# Designing a minibinder against HisH

The target was HisH, a subunit of bacterial imidazole glycerol phosphate synthase.

Target sequence: MTSVVVVDYGAGNTRSVRSALRRLSYESVLTSEPTAILDAEIVVLPGVGSARSAMDHLASTGAVTAIRERFSAQRPIVGICLGMQLALDRSEEDGGVEGLGLIPGVVRRLPGGRVPRLGWQLVTPVNEAFYFAHSYFAETACATGLSDEVTAIVESGSFIGVQFHPEKSGDAGLRLLEQCLTRA

Starting binder sequence: RLREKVEIMYELYAQALEKLPDERADQIQRRLKAIDNKYKALTPDTYDEVEAELEALEKEVRADLQ

Predicted starting complex, target first:
């Protein structure tokens, strides 16, 4: 049985993430405990909410160190939306937030136009549409998928992250999420 | 105007996924995805159909979330 930890830092989408995991036959635990994070076969970083609040919570529980240790040991980590963004070096959100530093780069606010970016958008080269809801984006050399020239998928070592919400994207999202979970 | 209704439905959909039973949320997802596809291919001849589908779905989801 594959053990999955969904890291608890007050993100608003944990019910839908855990439901998607269950539909893929993955049991999960919602926790911030460092030993659970270190011991899990797969760690999922969910994400809706403030980058500062999430990083403060992760720091207060010792989860930052556990997540970095997992990455250094090449143990699987999957980031979703905010969770992907937290993996970068830093974010412009909230006046500037130091991130987990797993992925080189910076999270920046989307330029002009309509913010937040909402709805189903095509991701290349996957060539499927997924549900987006974000105001910030990752600027990184580790992008392996794009949506309208905005980073949609990042990969580096044992980390894979998506800007969109596979848990909100229907069957295509479930297939993508399963691929992320098994790639590790 | 129609764009605004679509954006409202995206916001309601996010709430539905977090608050409603999975089976109901799945039904809403399938309907909204189908509407989104029609909206991306919108023509003068299909405008009223898309608007009516959005309005019907919005009414149902708001009732579900109350």

All structures and binding effects described here were computed, and would need experiments to confirm them.

## Along the binder's helices

The first variant changed arginine 3 to lysine in helix 1, leucine 20 to methionine in a loop, and glutamine 29 to histidine and lysine 33 to arginine in helix 2. The starting binder could not be placed reliably on the target, so the old residues had no assignable contacts. Together, the changes were expected to weaken the complex. Placement stayed uncertain, leaving no structural explanation.

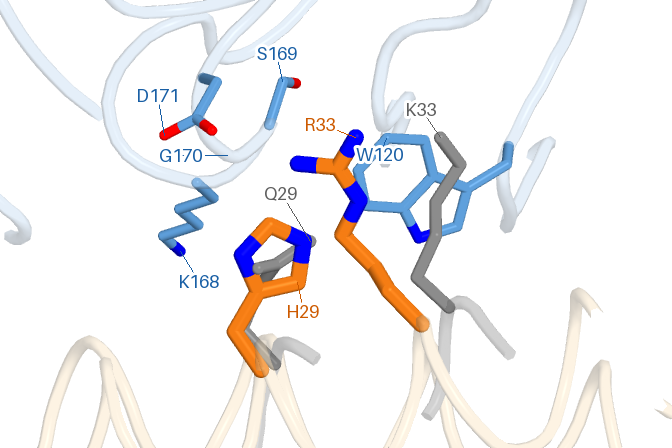
Glutamine 29 to histidine and lysine 33 to arginine, with old side chains gray, new ones orange, and target Trp120 and Lys168 through Asp171 blue. Only one of the repeated predictions is pictured each time, with dashes for its possible hydrogen bonds; the text follows the consensus of the predictions, so the two can differ.

Changing aspartate 22 to serine, in helix 2 and also without a known partner, was a probable impairment in the prediction. This variant had no dependable pose either.

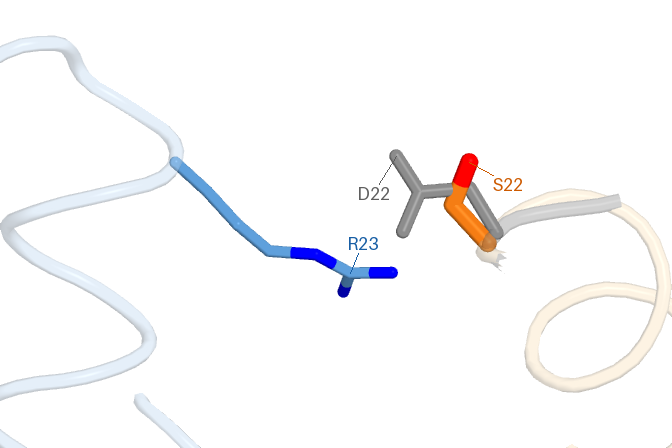
Aspartate 22 to serine beside target Arg23, with the old binder laid onto the new pose.

One turn along, a binder with aspartate 26 changed to glutamate was predicted to perform like the starting design. The charge was conserved, but neither acid could be assigned a contact, and aspartate stayed.

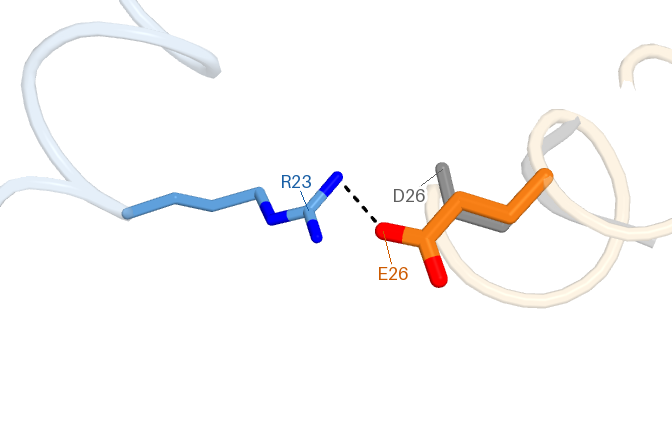
Aspartate 26 to glutamate, with target Arg23.

The next variant combined tyrosine 13 to leucine in helix 1 with aspartate 22 to tyrosine. Computed affinity went down. With no trustworthy pose before or after, the cause was unclear, and the starting binder remained the best design so far.

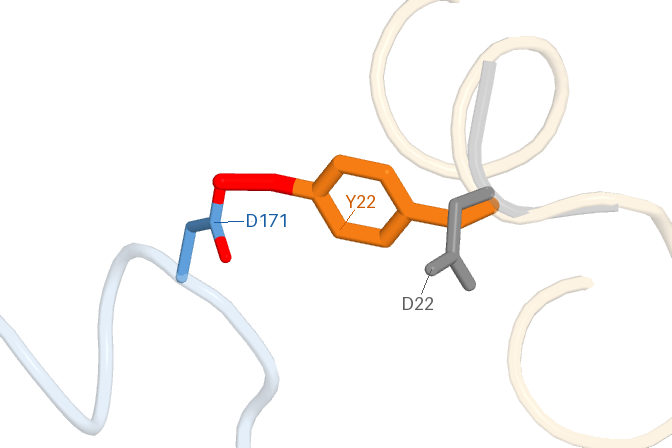
Aspartate 22 to tyrosine beside target Asp171, with the old binder superposed on the new pose.

Lysine 33 to glutamine and asparagine 37 to phenylalanine came together in helix 2. Predicted binding improved, and both were kept. The binder now had a credible pose, with Gln33 against target Trp120, although Phe37 made no consistent contact. A less charged, more hydrophobic helix face may have suited the indole ring, but neither change could be credited alone.

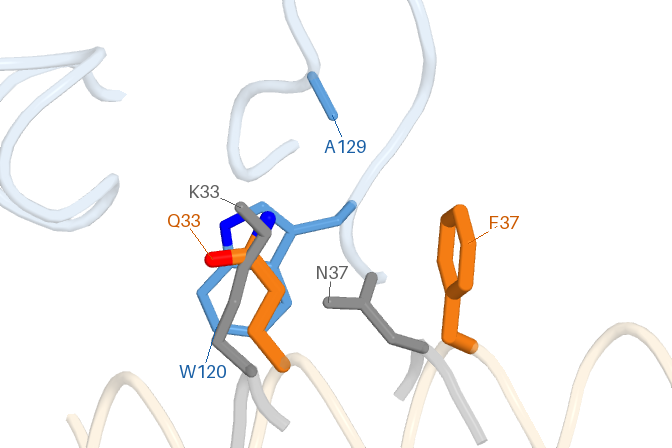
Lysine 33 to glutamine and asparagine 37 to phenylalanine, with target Trp120 and Ala129.

## Facing target Lys168, Leu118 and Arg23

In helix 1, alanine 14, which only grazed target Lys168, was changed to serine. This was expected to strengthen the complex and was carried forward. Ser14 hydrogen-bonded to that lysine, and binder Tyr13 gained packing against target Tyr131. The hydroxyl probably gave the lysine a polar partner that a methyl group could not provide.

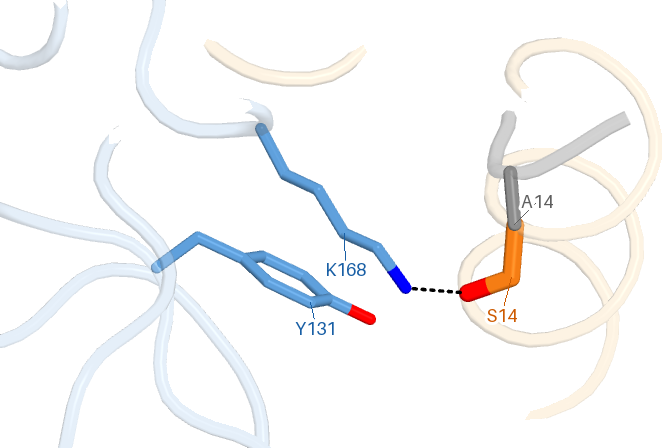
Alanine 14 to serine, with target Tyr131 and Lys168.

Glutamate 7 to glutamine removed a charge from a helix 1 residue that brushed target Leu118. The prediction was a probable wash, so glutamate stayed. Glutamine made the same marginal contact, suggesting that the charge mattered little here.

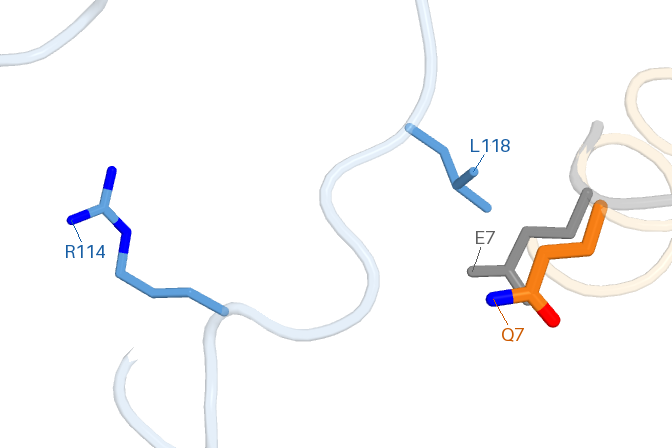
Glutamate 7 to glutamine, with target Arg114 and Leu118.

Aspartate 26 to glutamate came up again, now with the aspartate in a salt bridge to target Arg23. The variant was predicted to perform like the best design so far and was not kept. Glu26 preserved the bridge and added packing against the arginine, which apparently accepted an acid of either length.

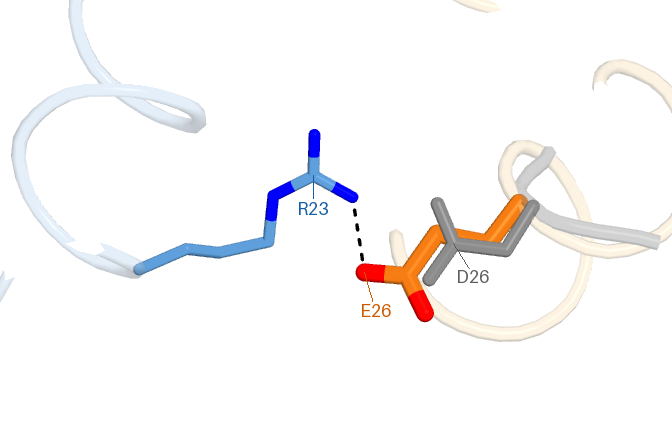
Aspartate 26 to glutamate, alongside target Arg23.

A broader variant changed glutamate 7 to isoleucine and glutamate 18 to threonine in helix 1, and aspartate 26 to lysine and lysine 40 to tyrosine in helix 2. Glu7 had skimmed target Leu118, while Glu18 had packed against target Asn13 and hydrogen-bonded with target Arg15 and Ser16. Asp26 had paired with target Arg23, and Lys40 had hydrogen-bonded to the backbone of target Trp120. Computed affinity fell sharply, and the binder lost its defined pose. Putting a lysine opposite an arginine while removing hydrogen-bonding groups was a plausible cause, though the individual effects could not be separated.

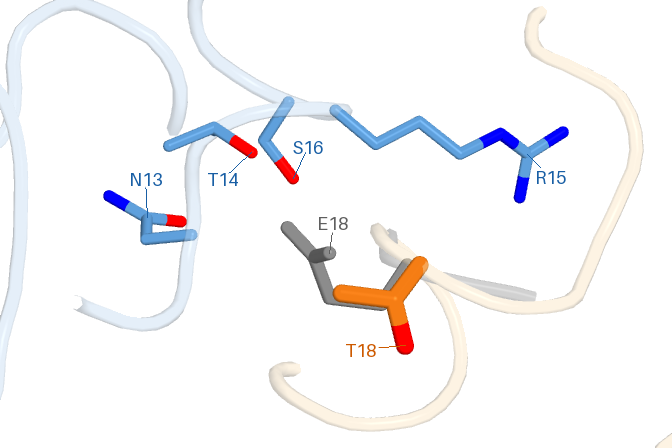
Glutamate 18 to threonine beside target Asn13 through Ser16, with the variant laid onto the earlier design's pose.

Tyrosine 10 to leucine replaced a helix 1 ring that lay against target Leu118, Gly119 and Tyr131. Predicted binding improved, and leucine was retained. Of those partners, Leu10 kept Tyr131. Elsewhere, binder Asp22 gained packing and a salt bridge with target Arg23, while binder Glu18 lost its contacts with target Asn13 and Ser16. The smaller side chain may have let the binder settle differently.

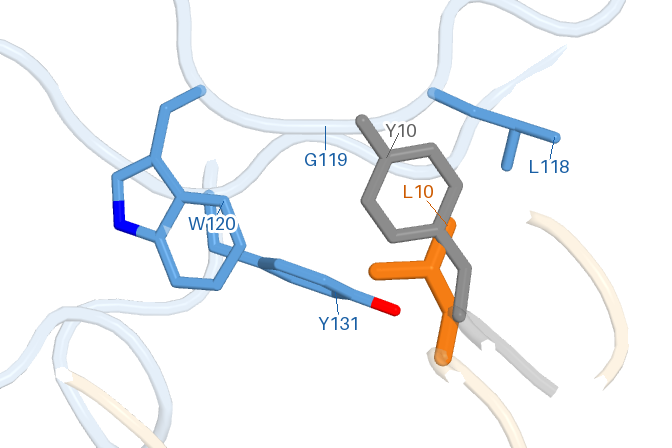
Tyrosine 10 to leucine, with target Leu118, Gly119, Trp120 and Tyr131.

Aspartate 26 to alanine removed one of the acids paired with target Arg23. This was expected to weaken the complex greatly. Ala26 had no lasting contact, and new packing between binder Leu10 and target Leu118 did not compensate. Since glutamate had been tolerated, negative charge seemed to be what this position needed.

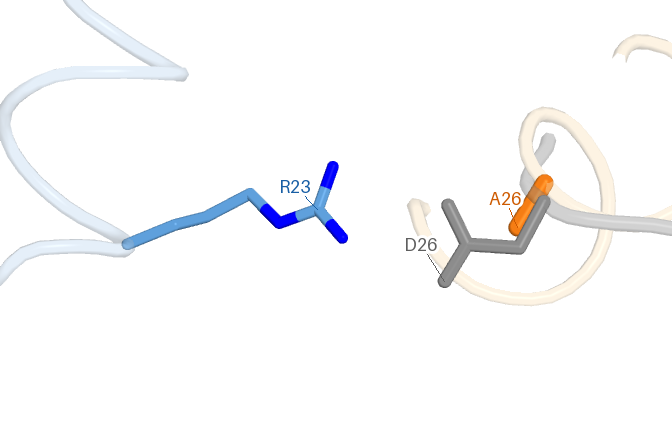
Aspartate 26 to alanine, with target Arg23.

## Around target Trp120 and the binder's periphery

Aspartate 36 to tyrosine altered a helix 2 residue that both packed against target Trp120 and hydrogen-bonded to its backbone. The prediction was a probable impairment. Tyr36 lay against target Gly119 and Trp120, and binder Leu10 and Phe37 gained contacts, but the hydrogen bond disappeared. Binder Glu7 also lost its packing against target Leu118, as did binder Gln29 against target Trp120. The added bulk apparently could not replace a well-placed polar contact.

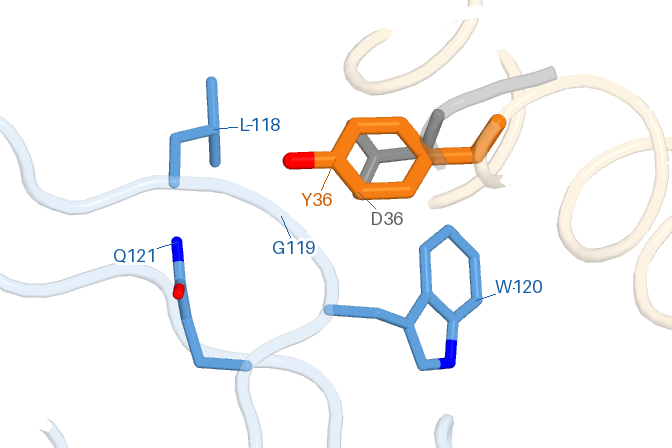
Aspartate 36 to tyrosine, with target Leu118 through Gln121.

Leucine 10 to valine was paired with glutamine 29 to tyrosine. Leu10 had rested against target Tyr131, and Gln29 against target Trp120 and Gly170. This binder was predicted to fall far short of the best design so far and could no longer be placed reliably. Valine may have been too short or less comfortable in a helix, or tyrosine too bulky, but neither was tested alone.

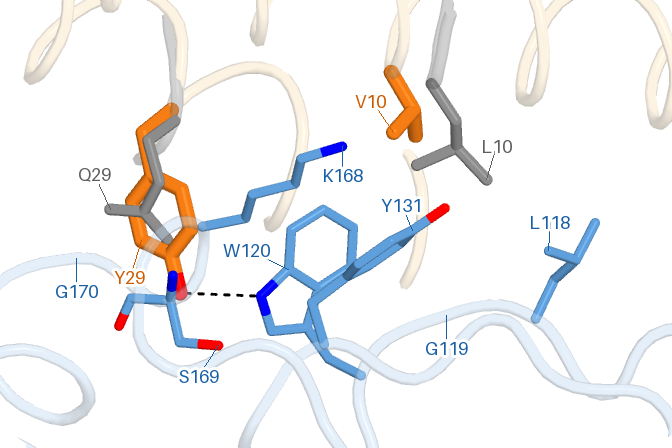
Glutamine 29 to tyrosine and leucine 10 to valine, with target residues including Trp120, Tyr131 and Gly170.

Leucine 42 to valine shortened a loop residue with no stable target contact. Computed affinity went up, and the change was kept. Valine made no stable contact either, so the interface did not explain the gain.

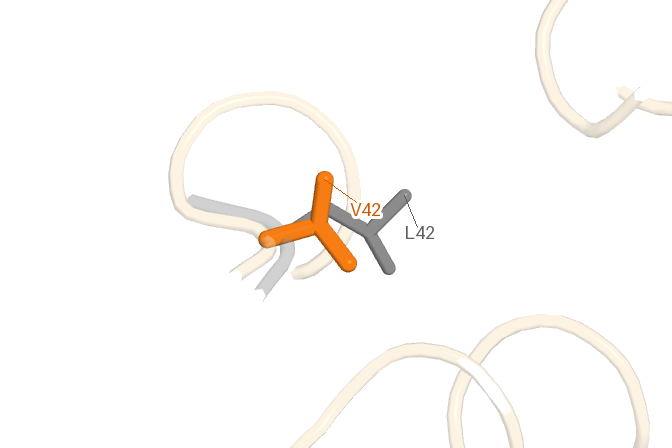
Leucine 42 to valine, with no target residue close enough to draw.

Lysine 19 to glutamate reversed a charge in helix 1, at a position without a regular target partner. Predicted binding held steady, and the variant was set aside. Glu19 found no partner either, and the loss of packing between binder Gln29 and target Ser169 had no evident cost.

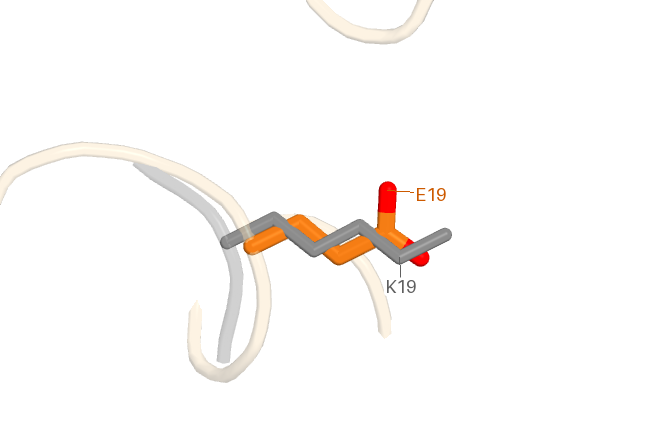
Lysine 19 to glutamate, with no target residue near enough to show.

## The surface formed by target Tyr131, Lys168 and Trp120

Another variant combined arginine 1 to asparagine at the N-terminus, serine 14 to asparagine, lysine 19 to glutamate, and glutamate 55 to aspartate in helix 3. Of the old residues, only Ser14 had engaged the target, through its hydrogen bond to Lys168. The set was expected to strengthen the complex, and all four changes were carried forward. Asn14 hydrogen-bonded to target Tyr131 and Lys168 and packed against the lysine, while binder Phe37 gained contact with target Ala129. An amide can both donate and accept hydrogen bonds, which might suit this spot, but its contribution was not isolated.

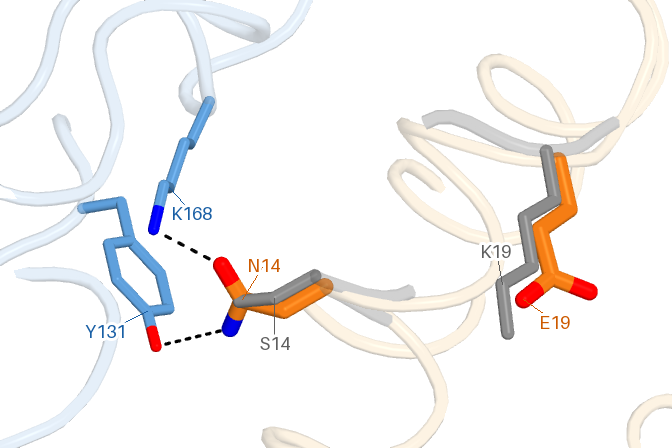
Serine 14 to asparagine and lysine 19 to glutamate, with target Tyr131 and Lys168.

Leucine 32 to glutamine put a polar group where helix 2 packed against target Trp120. The prediction was a probable impairment, and a large one. Gln32 scarcely reached the tryptophan, binder Leu10 and Tyr13 lost their packing against it, and binder Gln29 came away from target Ser169. The leucine probably held together a hydrophobic cluster around the indole.

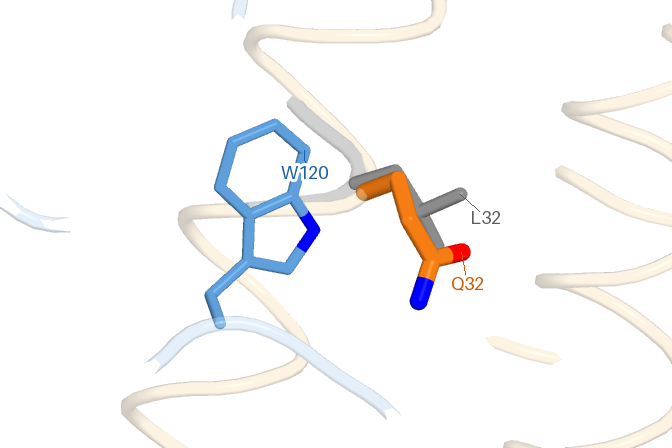
Leucine 32 to glutamine, with target Trp120.

Leucine 17 to aspartate introduced an acid where helix 1 lay against target Lys168. This binder was predicted to perform far worse than the best design so far. Yet Asp17 kept the packing, formed a salt bridge with the lysine and hydrogen-bonded to target Ser16, and binder Leu20 gained a backbone hydrogen bond to target Arg15. Against that, binder Asn14, Glu18 and Asp22 lost packing with target Lys168, Arg15 and Arg23, respectively. Leucine probably suited the lysine's aliphatic stem, and the new bonds may not have repaid the cost of stripping water from a carboxylate.

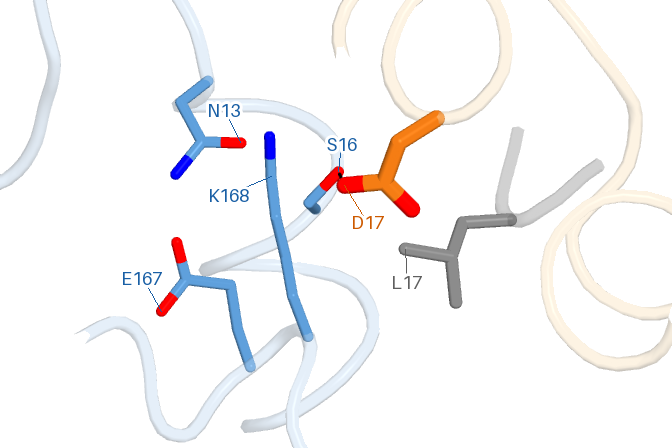
Leucine 17 to aspartate, with target Asn13, Ser16, Glu167 and Lys168.

## The whole interface

The best design overall was the variant that brought in Asn1, Asn14, Glu19 and Asp55, on top of the earlier Gln33, Phe37, Leu10 and Val42. It was predicted to bind far better than the starting binder, with a confidently modelled interface.

Final binder sequence: NLREKVEIMLELYNQALEELPDERADQIQRRLQAIDFKYKAVTPDTYDEVEAELDALEKEVRADLQ

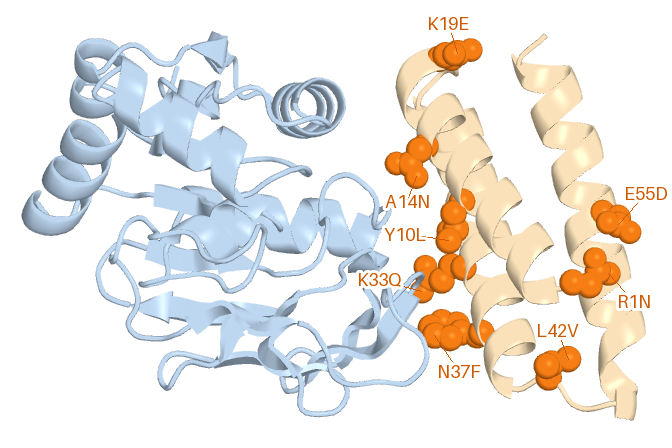
The final complex, with the target pale blue, the binder pale orange, and side chains that differ from the start as orange spheres.

The predictions favored a binder that surrounded target Trp120 with hydrophobic side chains (Leu10, Tyr13, Leu32 and Phe37), flanked by Gln29 and Gln33. Binder Asp36 and Lys40 added hydrogen bonds to the backbone of that target segment. At target Lys168, the preferred arrangement was leucine at binder position 17 and a small hydrogen-bonding residue at 14, where asparagine also reached target Tyr131. The target's arginines were met by binder acids: Glu18 at Arg15, and Asp22 with either aspartate or glutamate 26 at Arg23.

The predictions argued against removing the binder's acid at 26, making Leu17 or Leu32 polar, or choosing tyrosine over Leu10 or Asp36. At positions 17 and 36, even an added salt bridge or extra packing came with weaker predicted binding, alongside the loss of existing contacts.